# Substitutions at a Minibinder Interface on Gluconokinase

The target was gluconokinase, an enzyme that phosphorylates gluconate using ATP. Every structure and every binding effect described here was predicted in silico; none was measured.

Target sequence: MSAPTPVMRVVVMGVSGSGKSTVGSLLARRLGVEFIDADGLHPATNVAKMAAGTPLDDADREPWLRDVARELAAARGGAVVACSALRRRYRDTLRRGVPGLVLVHLVGTRTQLAARLGARLDHFMPASLLDTQLAALEPLQEDEAGIVLDIRQPPDALADEAARRVRVPSPEPATPLPPRCDHAQVRPAAAG

Starting design: MKSSKEIIYEVLKEAFEKMTLEEIEEELFGEKPSLLVQIAEMQIDDDEFLEYAFRLYKEKKKQ

Modelled complex:
């Protein structure tokens, strides 16, 4: 009765506490596709650098992102991967390897994310960790194919909505974004 | 055989276990958390690793 489903290749992105892996695996189930764990694709040299306290740079990340894209593209029936993908440049590397890639960005306020992590940790959320990620986050831009979902919804509802919206053919313009991030309480002086 | 994720987590846990209490406190509460920032940027399931890191902190604090 229904038309054949297009092959769906999806990255679920967001900061810590957004539920990327939980929503991603639920979404993969709804779409009838594999869930790929990007954590296992890091080269041993990247892991060793992190364990030694040496920061990764973009030259370290680029091969890993290409491997994630290769795995996603090679999945004949489609796949979902969870990947924080906080910067546009990282998303561009993924898109170069996966034509038609759809990004699903799980968005929450700082307060919501901190509360989720605090409950899981049985401890207050350290400000520096979350704030570092939020400062690094470049929201999906107008020219990026993508879906923005609010984490106030439970994971099953997020997965259901993502599945409905991912199946819609990608429009030429990006999905309208919500208003600014919730850290807009800092108002810079008028710059000009 | 361990999954690739399990191998990565073991390496990172070993790095945390080698830290002094002061170093762990800097990673968790300091202004420049380098290892935890790297974990988050790698999209490792960092909620699970944070749970481990906080348990280790609480254990070392008791000593």
């Amino acid at each position: 009765m229904s038309a054949p489903t297009p092959v769906m290749r999806v990255v679920v992105m967001g900061v810590s506490g957004s539920g990327k892996s939980t929503v991603g695996s639920l979404l993969a189930r709804r779409l009838g596709v594999e869930f790929i764990d990007a954590d296992g694709l890091h080269p041993a040299t990247n892991v060793a650098k992190m364990a030694a306290g040496t920061p990764l740079d973009d030259a370290d990340r680029e091969p890993w992102l290409r491997d994630v894209a290769r795995e996603l593209a090679a999945a004949r029936g489609g796949a979902v991967v969870a990947c924080s993908a906080l910067r546009r440049r990282y998303r561009d590397t993924l898109r170069r390897g996966v034509p038609g890639l759809v990004l699903v960005h799980l968005v929450g306020t700082r307060t919501q994310l901190a509360a989720r992590l605090g409950a899981r940790l049985d401890h207050f959320m350290p400000a520096s960790l979350l704030d570092t990620q939020l400062a690094a986050l470049e929201p999906l831009q107008e020219d990026e194919a993508g879906i923005v979902l609010d984490i106030r919804q439970p994971p099953d509802a997020l997965a259901d909505e993502a599945a409905r919206r991912v199946r819609v053919p990608s429009p030429e313009p990006a999905t309208p974004l919500p208003p600014r991030c919730d850290h807009a309480q800092v108002r810079p002086a008028a710059a000009g | 055989m361990k999954s690739s994720k399990e191998i990565i987590y073991e390496v990172l846990k070993e790095a945390f276990e080698k830290m002094t209490l002061e170093e762990i406190e800097e990673e968790l509460f300091g202004e420049k958390p380098s290892l935890l920032v790297q974990i988050a940027e790698m999209q490792i399931d960092d909620d699970e690793f944070l749970e481990y890191a906080f348990r280790l902190y609480k254990e070392k604090k008791k000593q």

The starting design was a 63-residue minibinder of four helices. In the model, helix 1 laid I8, V11 and L12 along the target's V47 and M50. F29 of helix 2 and F54 of helix 4 met the target's H123 and P126. Helix 3 placed M42 against the target's H42, M50 and L56, and E41 beside its R61. The loop after helix 3 reached the target's D39 and S84, while the acids D46, D47 and E51 of helix 4 faced its S16, G17 and R120. Each candidate below was built on the running best and compared with it.

## 1. E41R

With E41R, the binder was predicted to bind the target less avidly, and the starting design remained the running best. In helix 3, E41 had formed a salt bridge with the target's R61. The variant gave no reliable pose. Arginine probably set a second positive charge near R61, where the two would repel.

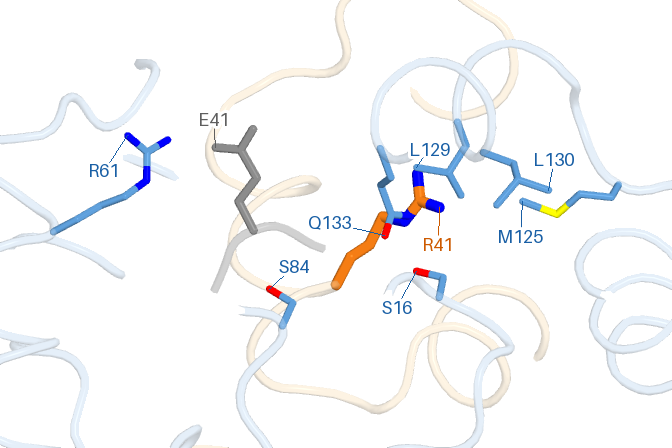
Close-up of E41R laid onto the earlier design's pose, with the old side chain gray, the new one orange and target residues, including R61 and S84, blue. In every panel, a dashed line is a polar contact in that particular model; only those that persist from model to model count as bonds in the text.

## 2. E41G

For E41G versus the running best, predicted binding gave the advantage to the variant, which was carried forward. The salt bridge to the target's R61 was gone, and G41 only grazed W64. Elsewhere, the binder's K5 now packed on the target's D39 and I39 on M50, but Q43 lost W64, C83 and S84. These mixed changes do not explain the gain.

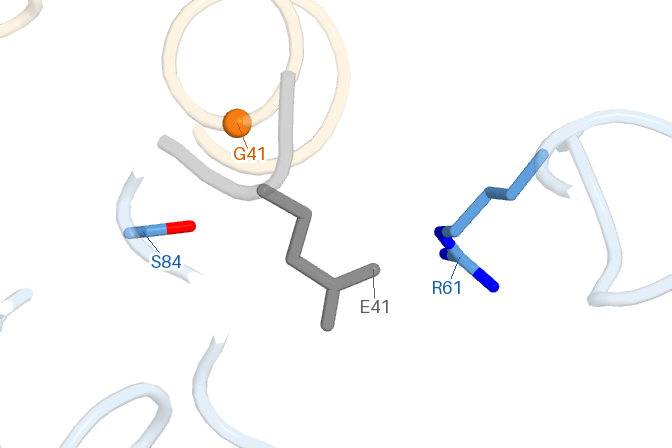
Close-up of E41G with the target's R61 and S84.

## 3. D46Y

Upon D46Y, the complex with the target was predicted to form less readily, so the substitution was dropped. At the start of helix 4, D46 had hydrogen-bonded to the target's S16 and formed a salt bridge with K20. Y46 packed on S16 and Q133 instead. The likely cost was the negative charge, which tyrosine could not supply to K20.

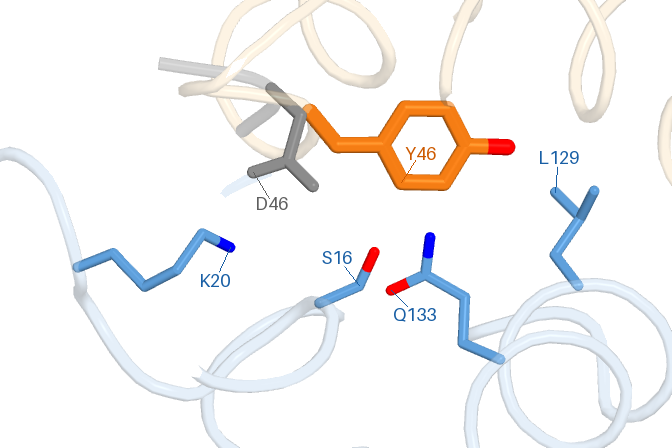
Close-up of D46Y with the target's S16, K20, L129 and Q133.

## 4. K5R

With K5R, the binder was expected to bind the target less avidly, and the running best stood. K5, in helix 1, had packed on the target's D39. R5 kept that contact and added salt bridges with D37 and D39, and the binder's D47 also gained one with R120. The contacts looked richer, so they do not account for the loss.

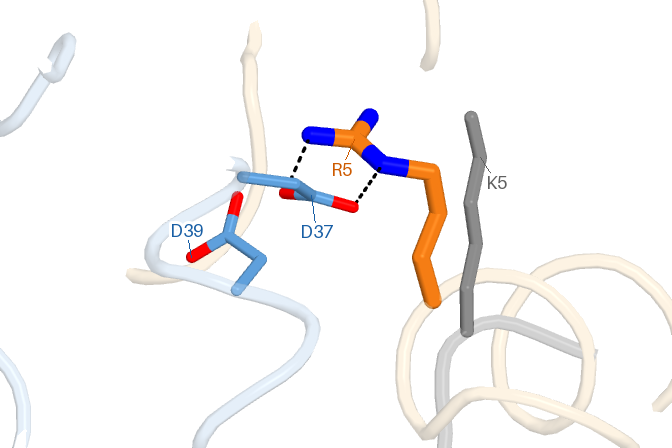
Close-up of K5R with the target's D37 and D39.

## 5. V37E

For V37E versus the running best, predicted binding gave the advantage to the variant, which became the new running best. V37, in helix 3, had packed on the target's L129. E37 kept that contact and added a hydrogen bond to T132, a polar partner that valine could not use. This may have outweighed the loss of I8 from V47 and of P33 from S128.

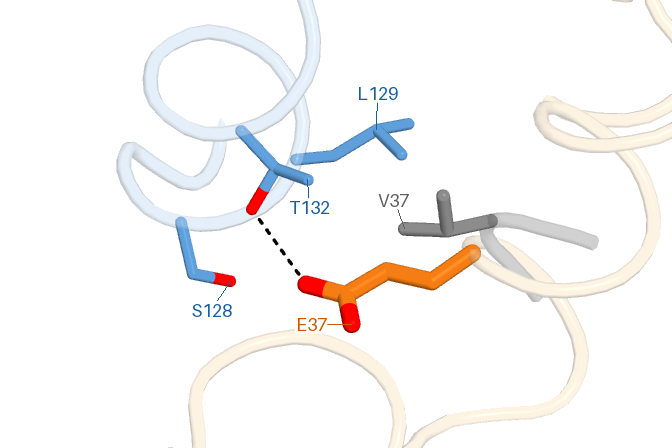
Close-up of V37E with the target's S128, L129 and T132.

## 6. F54Y

Upon F54Y, the complex was predicted to form less readily, and the substitution was not kept. F54, in helix 4, had packed on the target's L121, H123 and P126; Y54 packed on D122 and F124. The binder's F29 also left H123 and P126. The added hydroxyl probably suited this largely apolar patch less well than a plain phenyl ring.

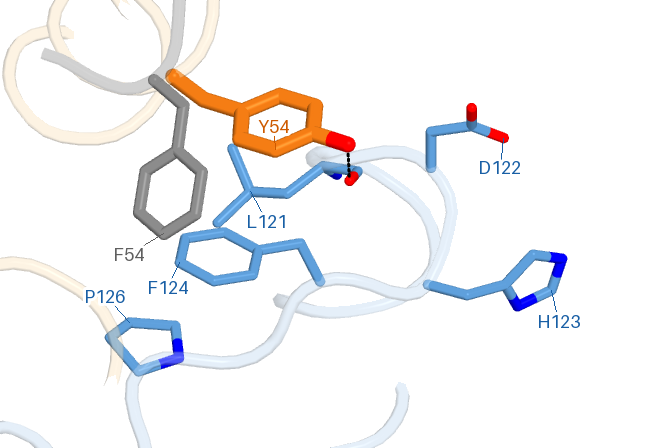
Close-up of F54Y with the target's L121, D122, H123, F124 and P126.

## 7. Q43M/E48K

With Q43M/E48K, the binder was predicted to bind the target far less avidly, and the running best was retained. Q43, in the loop before helix 4, had packed on the target's W64, S84 and Y90, and its side chain had hydrogen-bonded to the backbone of A85 and L86. M43 touched only D39, and methionine could hardly replace those hydrogen bonds. E48 had sat near D39, a like charge; K48 merely brushed R120. The pair leaves the separate effects unresolved.

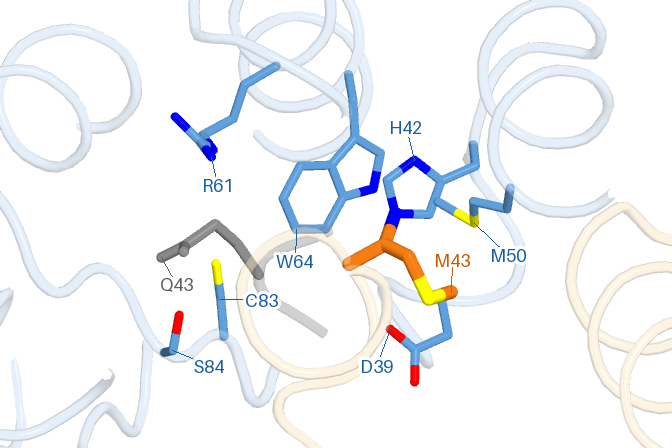
Close-up of Q43M with target residues including D39, W64 and S84.

## 8. I7L/Y9F/Q38L

For I7L/Y9F/Q38L versus the running best, predicted binding gave the advantage to the variant, and all three substitutions were carried forward. In helix 1, L7 kept the target's V47 and added A44, while residue 9 had no steady target contact before or after. In helix 3, Q38 had packed on G53 and hydrogen-bonded to the backbone of T54; L38 packed on G53 and P55. An apolar side chain plausibly suited P55, but the credit cannot be divided.

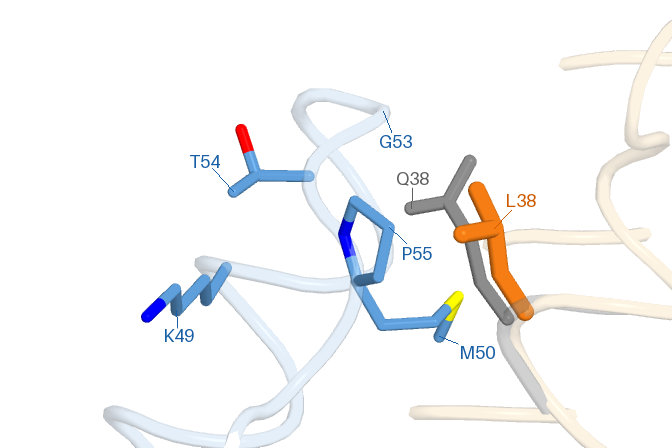
Close-up of Q38L with the target's K49, M50, G53, T54 and P55.

## 9. V11F/S34V/I44R

Upon V11F/S34V/I44R, the complex was predicted to form far less readily, and none of the three was kept. V11, in helix 1, had packed on the target's M50 and A51. I44, in the loop, had packed on D39 and W64, with its backbone hydrogen-bonded to S84. S34 had no steady contact. The variant gave no dependable pose; the bulkier phenylalanine may have crowded helix 1, but no single substitution can be blamed.

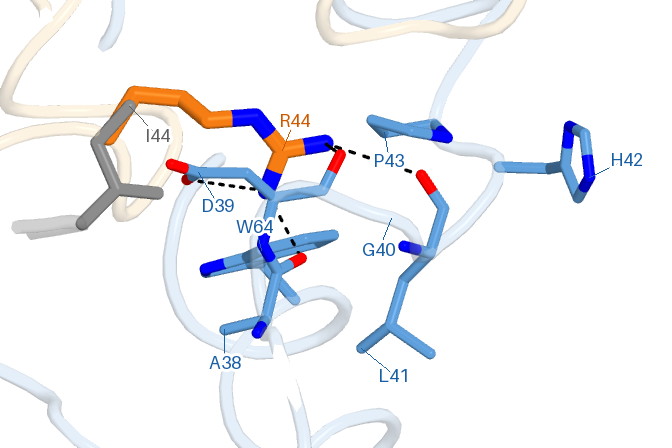
Close-up of I44R with target residues including D39, H42 and W64.

## 10. L38W/E51D

With L38W/E51D, the binder was predicted to bind the target far less avidly, and the running best was unchanged. W38 gained contacts with the target's M50 and T54, including a hydrogen bond to the T54 backbone. In helix 4, however, E51 had packed on L121 and formed a salt bridge with R120, whereas D51 scarcely reached L121. The shorter acid may have cost more than the tryptophan gained, though the two were not tested apart.

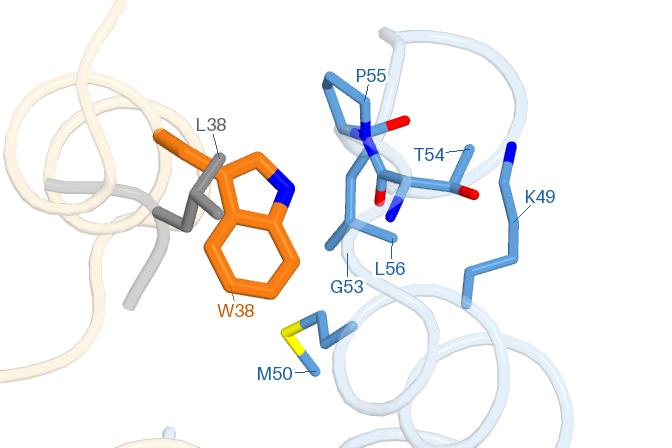
Close-up of L38W with target residues including M50, G53, T54 and P55.

## 11. G30E/E37H/D45A

For G30E/E37H/D45A versus the running best, predicted binding gave a large advantage to the running best, which was kept. Residue 30 only grazed the target's S128 before and after. H37 packed on S128 and L129 and hydrogen-bonded to S128. In the loop, D45 had bridged K20 and hydrogen-bonded to S21; A45 had little contact. Alanine's lack of charge is a plausible cause, but not an isolated one.

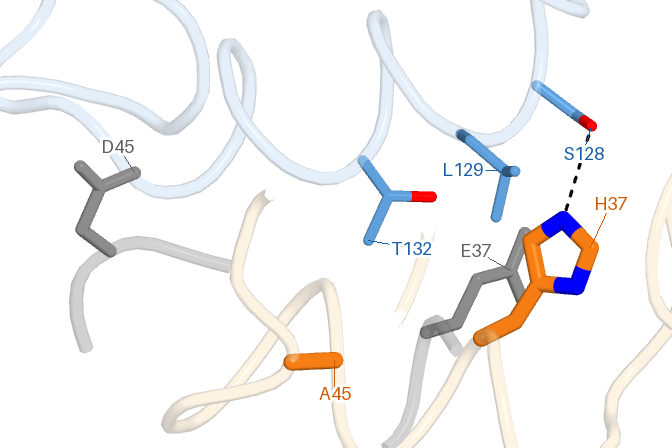
Close-up of E37H and D45A, with the old binder laid onto the new pose and the target's S128, L129 and T132 shown.

## 12. F29V/L36A/E48I

Upon F29V/L36A/E48I, the complex was predicted to form far less readily, and the set was discarded. F29, in helix 2, had packed on the target's H123 and P126; V29 reached only F124. Residue 36 stayed at the margin of L129, and I48 merely neared D39. The binder's F54 also lost H123. The smaller valine probably covered less of the patch, but the three effects remain entangled.

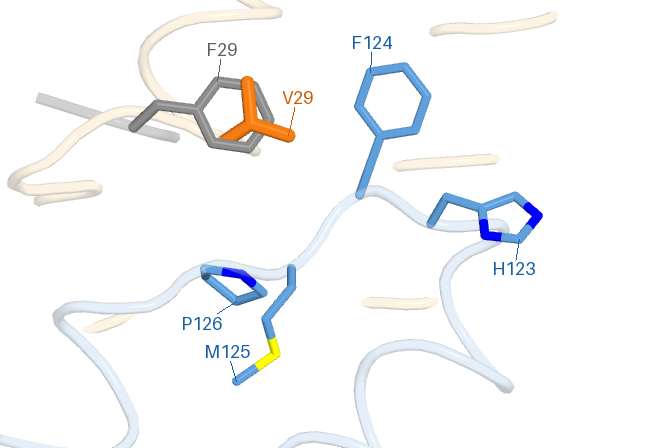
Close-up of F29V with the target's H123, F124, M125 and P126.

## 13. M42Y/F54Y

With M42Y/F54Y, the binder was predicted to bind the target far less avidly, and neither substitution was kept. M42, in helix 3, had packed on the target's H42, N46, V47, M50 and L56. Y42 held M50 and L56, added P55 and hydrogen-bonded to the T54 backbone, but lost the rest. Y54 packed only on F124. F54Y had already been unfavorable alone, so the more polar ring probably contributed here; the share due to M42Y is unknown.

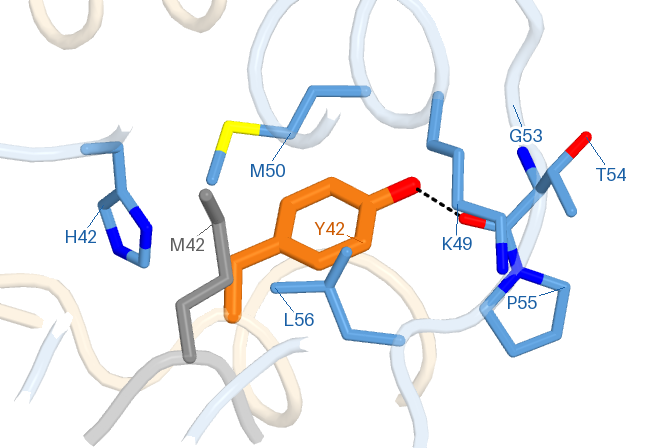
Close-up of M42Y with target residues including H42, M50, T54 and L56.

## 14. S4D/D45I

For S4D/D45I versus the running best, predicted binding gave a large advantage to the running best, which stood. S4, near the start of helix 1, had hydrogen-bonded through its side chain to the target's backbone from D39 to H42. D45 had bridged K20 and hydrogen-bonded to S21. The variant had no trustworthy pose. Isoleucine could offer K20 no charge, a likely part of the loss, but the pair does not separate the two positions.

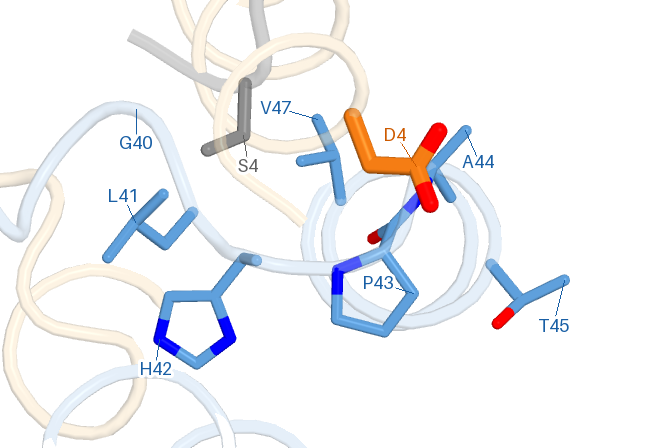
Close-up of S4D laid onto the earlier design's pose, with target residues including G40, L41 and H42.

## 15. L38F/D47H

Upon L38F/D47H, the complex was predicted to form far less readily, and the running best remained. F38 kept the target's G53 and P55 and added M50 and T54. In helix 4, D47 had formed a salt bridge with R120 and hydrogen-bonded to the G17 backbone, whereas H47 only skimmed S16. Histidine could not supply the negative charge facing R120, which may explain the loss, though L38F was not tested alone.

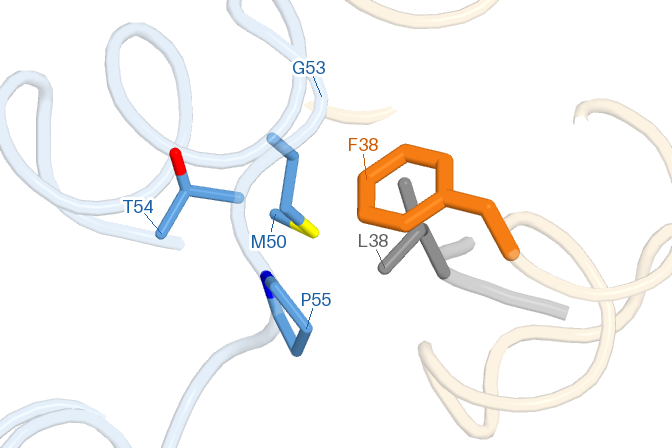
Close-up of L38F with the target's M50, G53, T54 and P55.

## 16. E37H/F49Y

With E37H/F49Y, the binder was predicted to bind the target more avidly, and both substitutions were carried forward. E37 had packed on the target's L129; H37 packed on S128, L129 and T132. In helix 4, F49 had hardly met D39, while Y49 packed on it and hydrogen-bonded to it, as its hydroxyl allows. S4 lost hydrogen bonds to the backbone of D39, G40 and L41. The credit belongs to the pair.

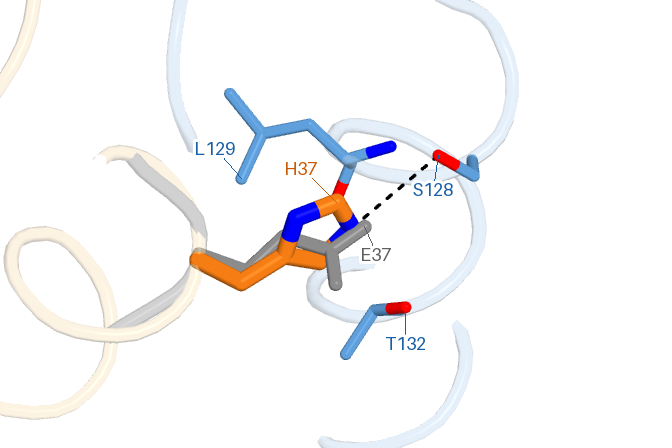
Close-up of E37H with the target's S128, L129 and T132.

## 17. L35V/D46E

For L35V/D46E versus the running best, predicted binding gave a large advantage to the running best, which was retained. L35, in helix 3, had packed on the target's M50, and D46 had hydrogen-bonded to S16. The variant produced no reliable pose. Both substitutions changed side-chain size while keeping its character, so a poorer fit is possible, but neither was isolated.

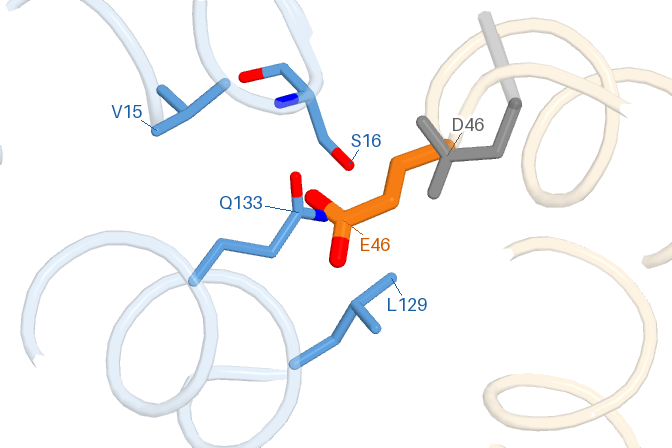
Close-up of D46E laid onto the earlier design's pose, with the target's V15, S16, L129 and Q133.

## 18. Y57Q

Upon Y57Q, the complex was predicted to form far less readily, and the substitution was rejected. Y57, in helix 4, had only grazed the target's H123, and Q57 had no dependable pose. So slight a contact does not explain so large a loss.

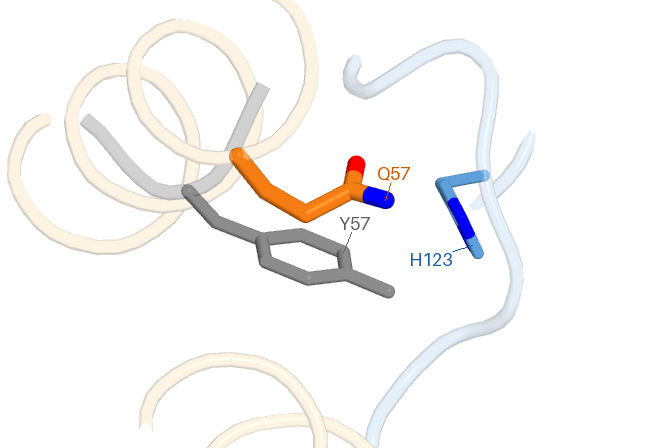
Close-up of Y57Q with the target's H123.

## The overall best

The overall best was the E37H/F49Y candidate, which also carried I7L, Y9F, Q38L and E41G. It was predicted to bind far better than the starting design.

Final design: MKSSKELIFEVLKEAFEKMTLEEIEEELFGEKPSLLHLIAGMQIDDDEYLEYAFRLYKEKKKQ

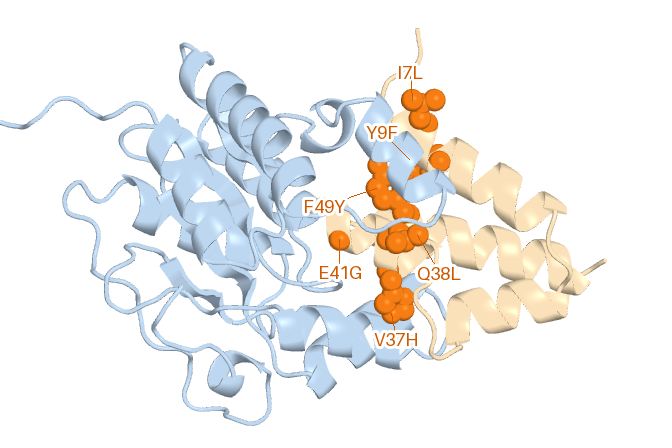
The whole final complex, with the target pale blue, the binder pale orange and the side chains that differ from the start shown as orange spheres.

## What this target wants from a binder

The predictions favored apolar side chains where the target is apolar: I8, V11, L35 and M42 around its V47 and M50, and phenylalanine at 29 and 54 against H123 and P126. Of these, only F54 was tested alone, and there even a hydroxyl was unfavorable. Leucine at 38 suited G53 and P55, although it arrived with two other changes; larger aromatic rings there were tried only beside altered acids, so they remain unsettled.

Acids were favored at 45, 46, 47 and 51, facing the target's K20, S16, G17 and R120. D46Y lost on its own; the other evidence comes from combined substitutions. Q43 appeared valuable for its hydrogen bonds to the A85 and L86 backbone, with the same reservation.

At 37, beside S128, L129 and T132, glutamate was favored over valine, and histidine then did well together with tyrosine at 49, which met D39. At 41, glycine was favored over glutamate, and arginine near R61 is best avoided. Lysine at 5 and tyrosine at 57 are better left alone, though their contacts do not show why. K5R is also a caution: added contacts, even salt bridges, did not guarantee better predicted binding.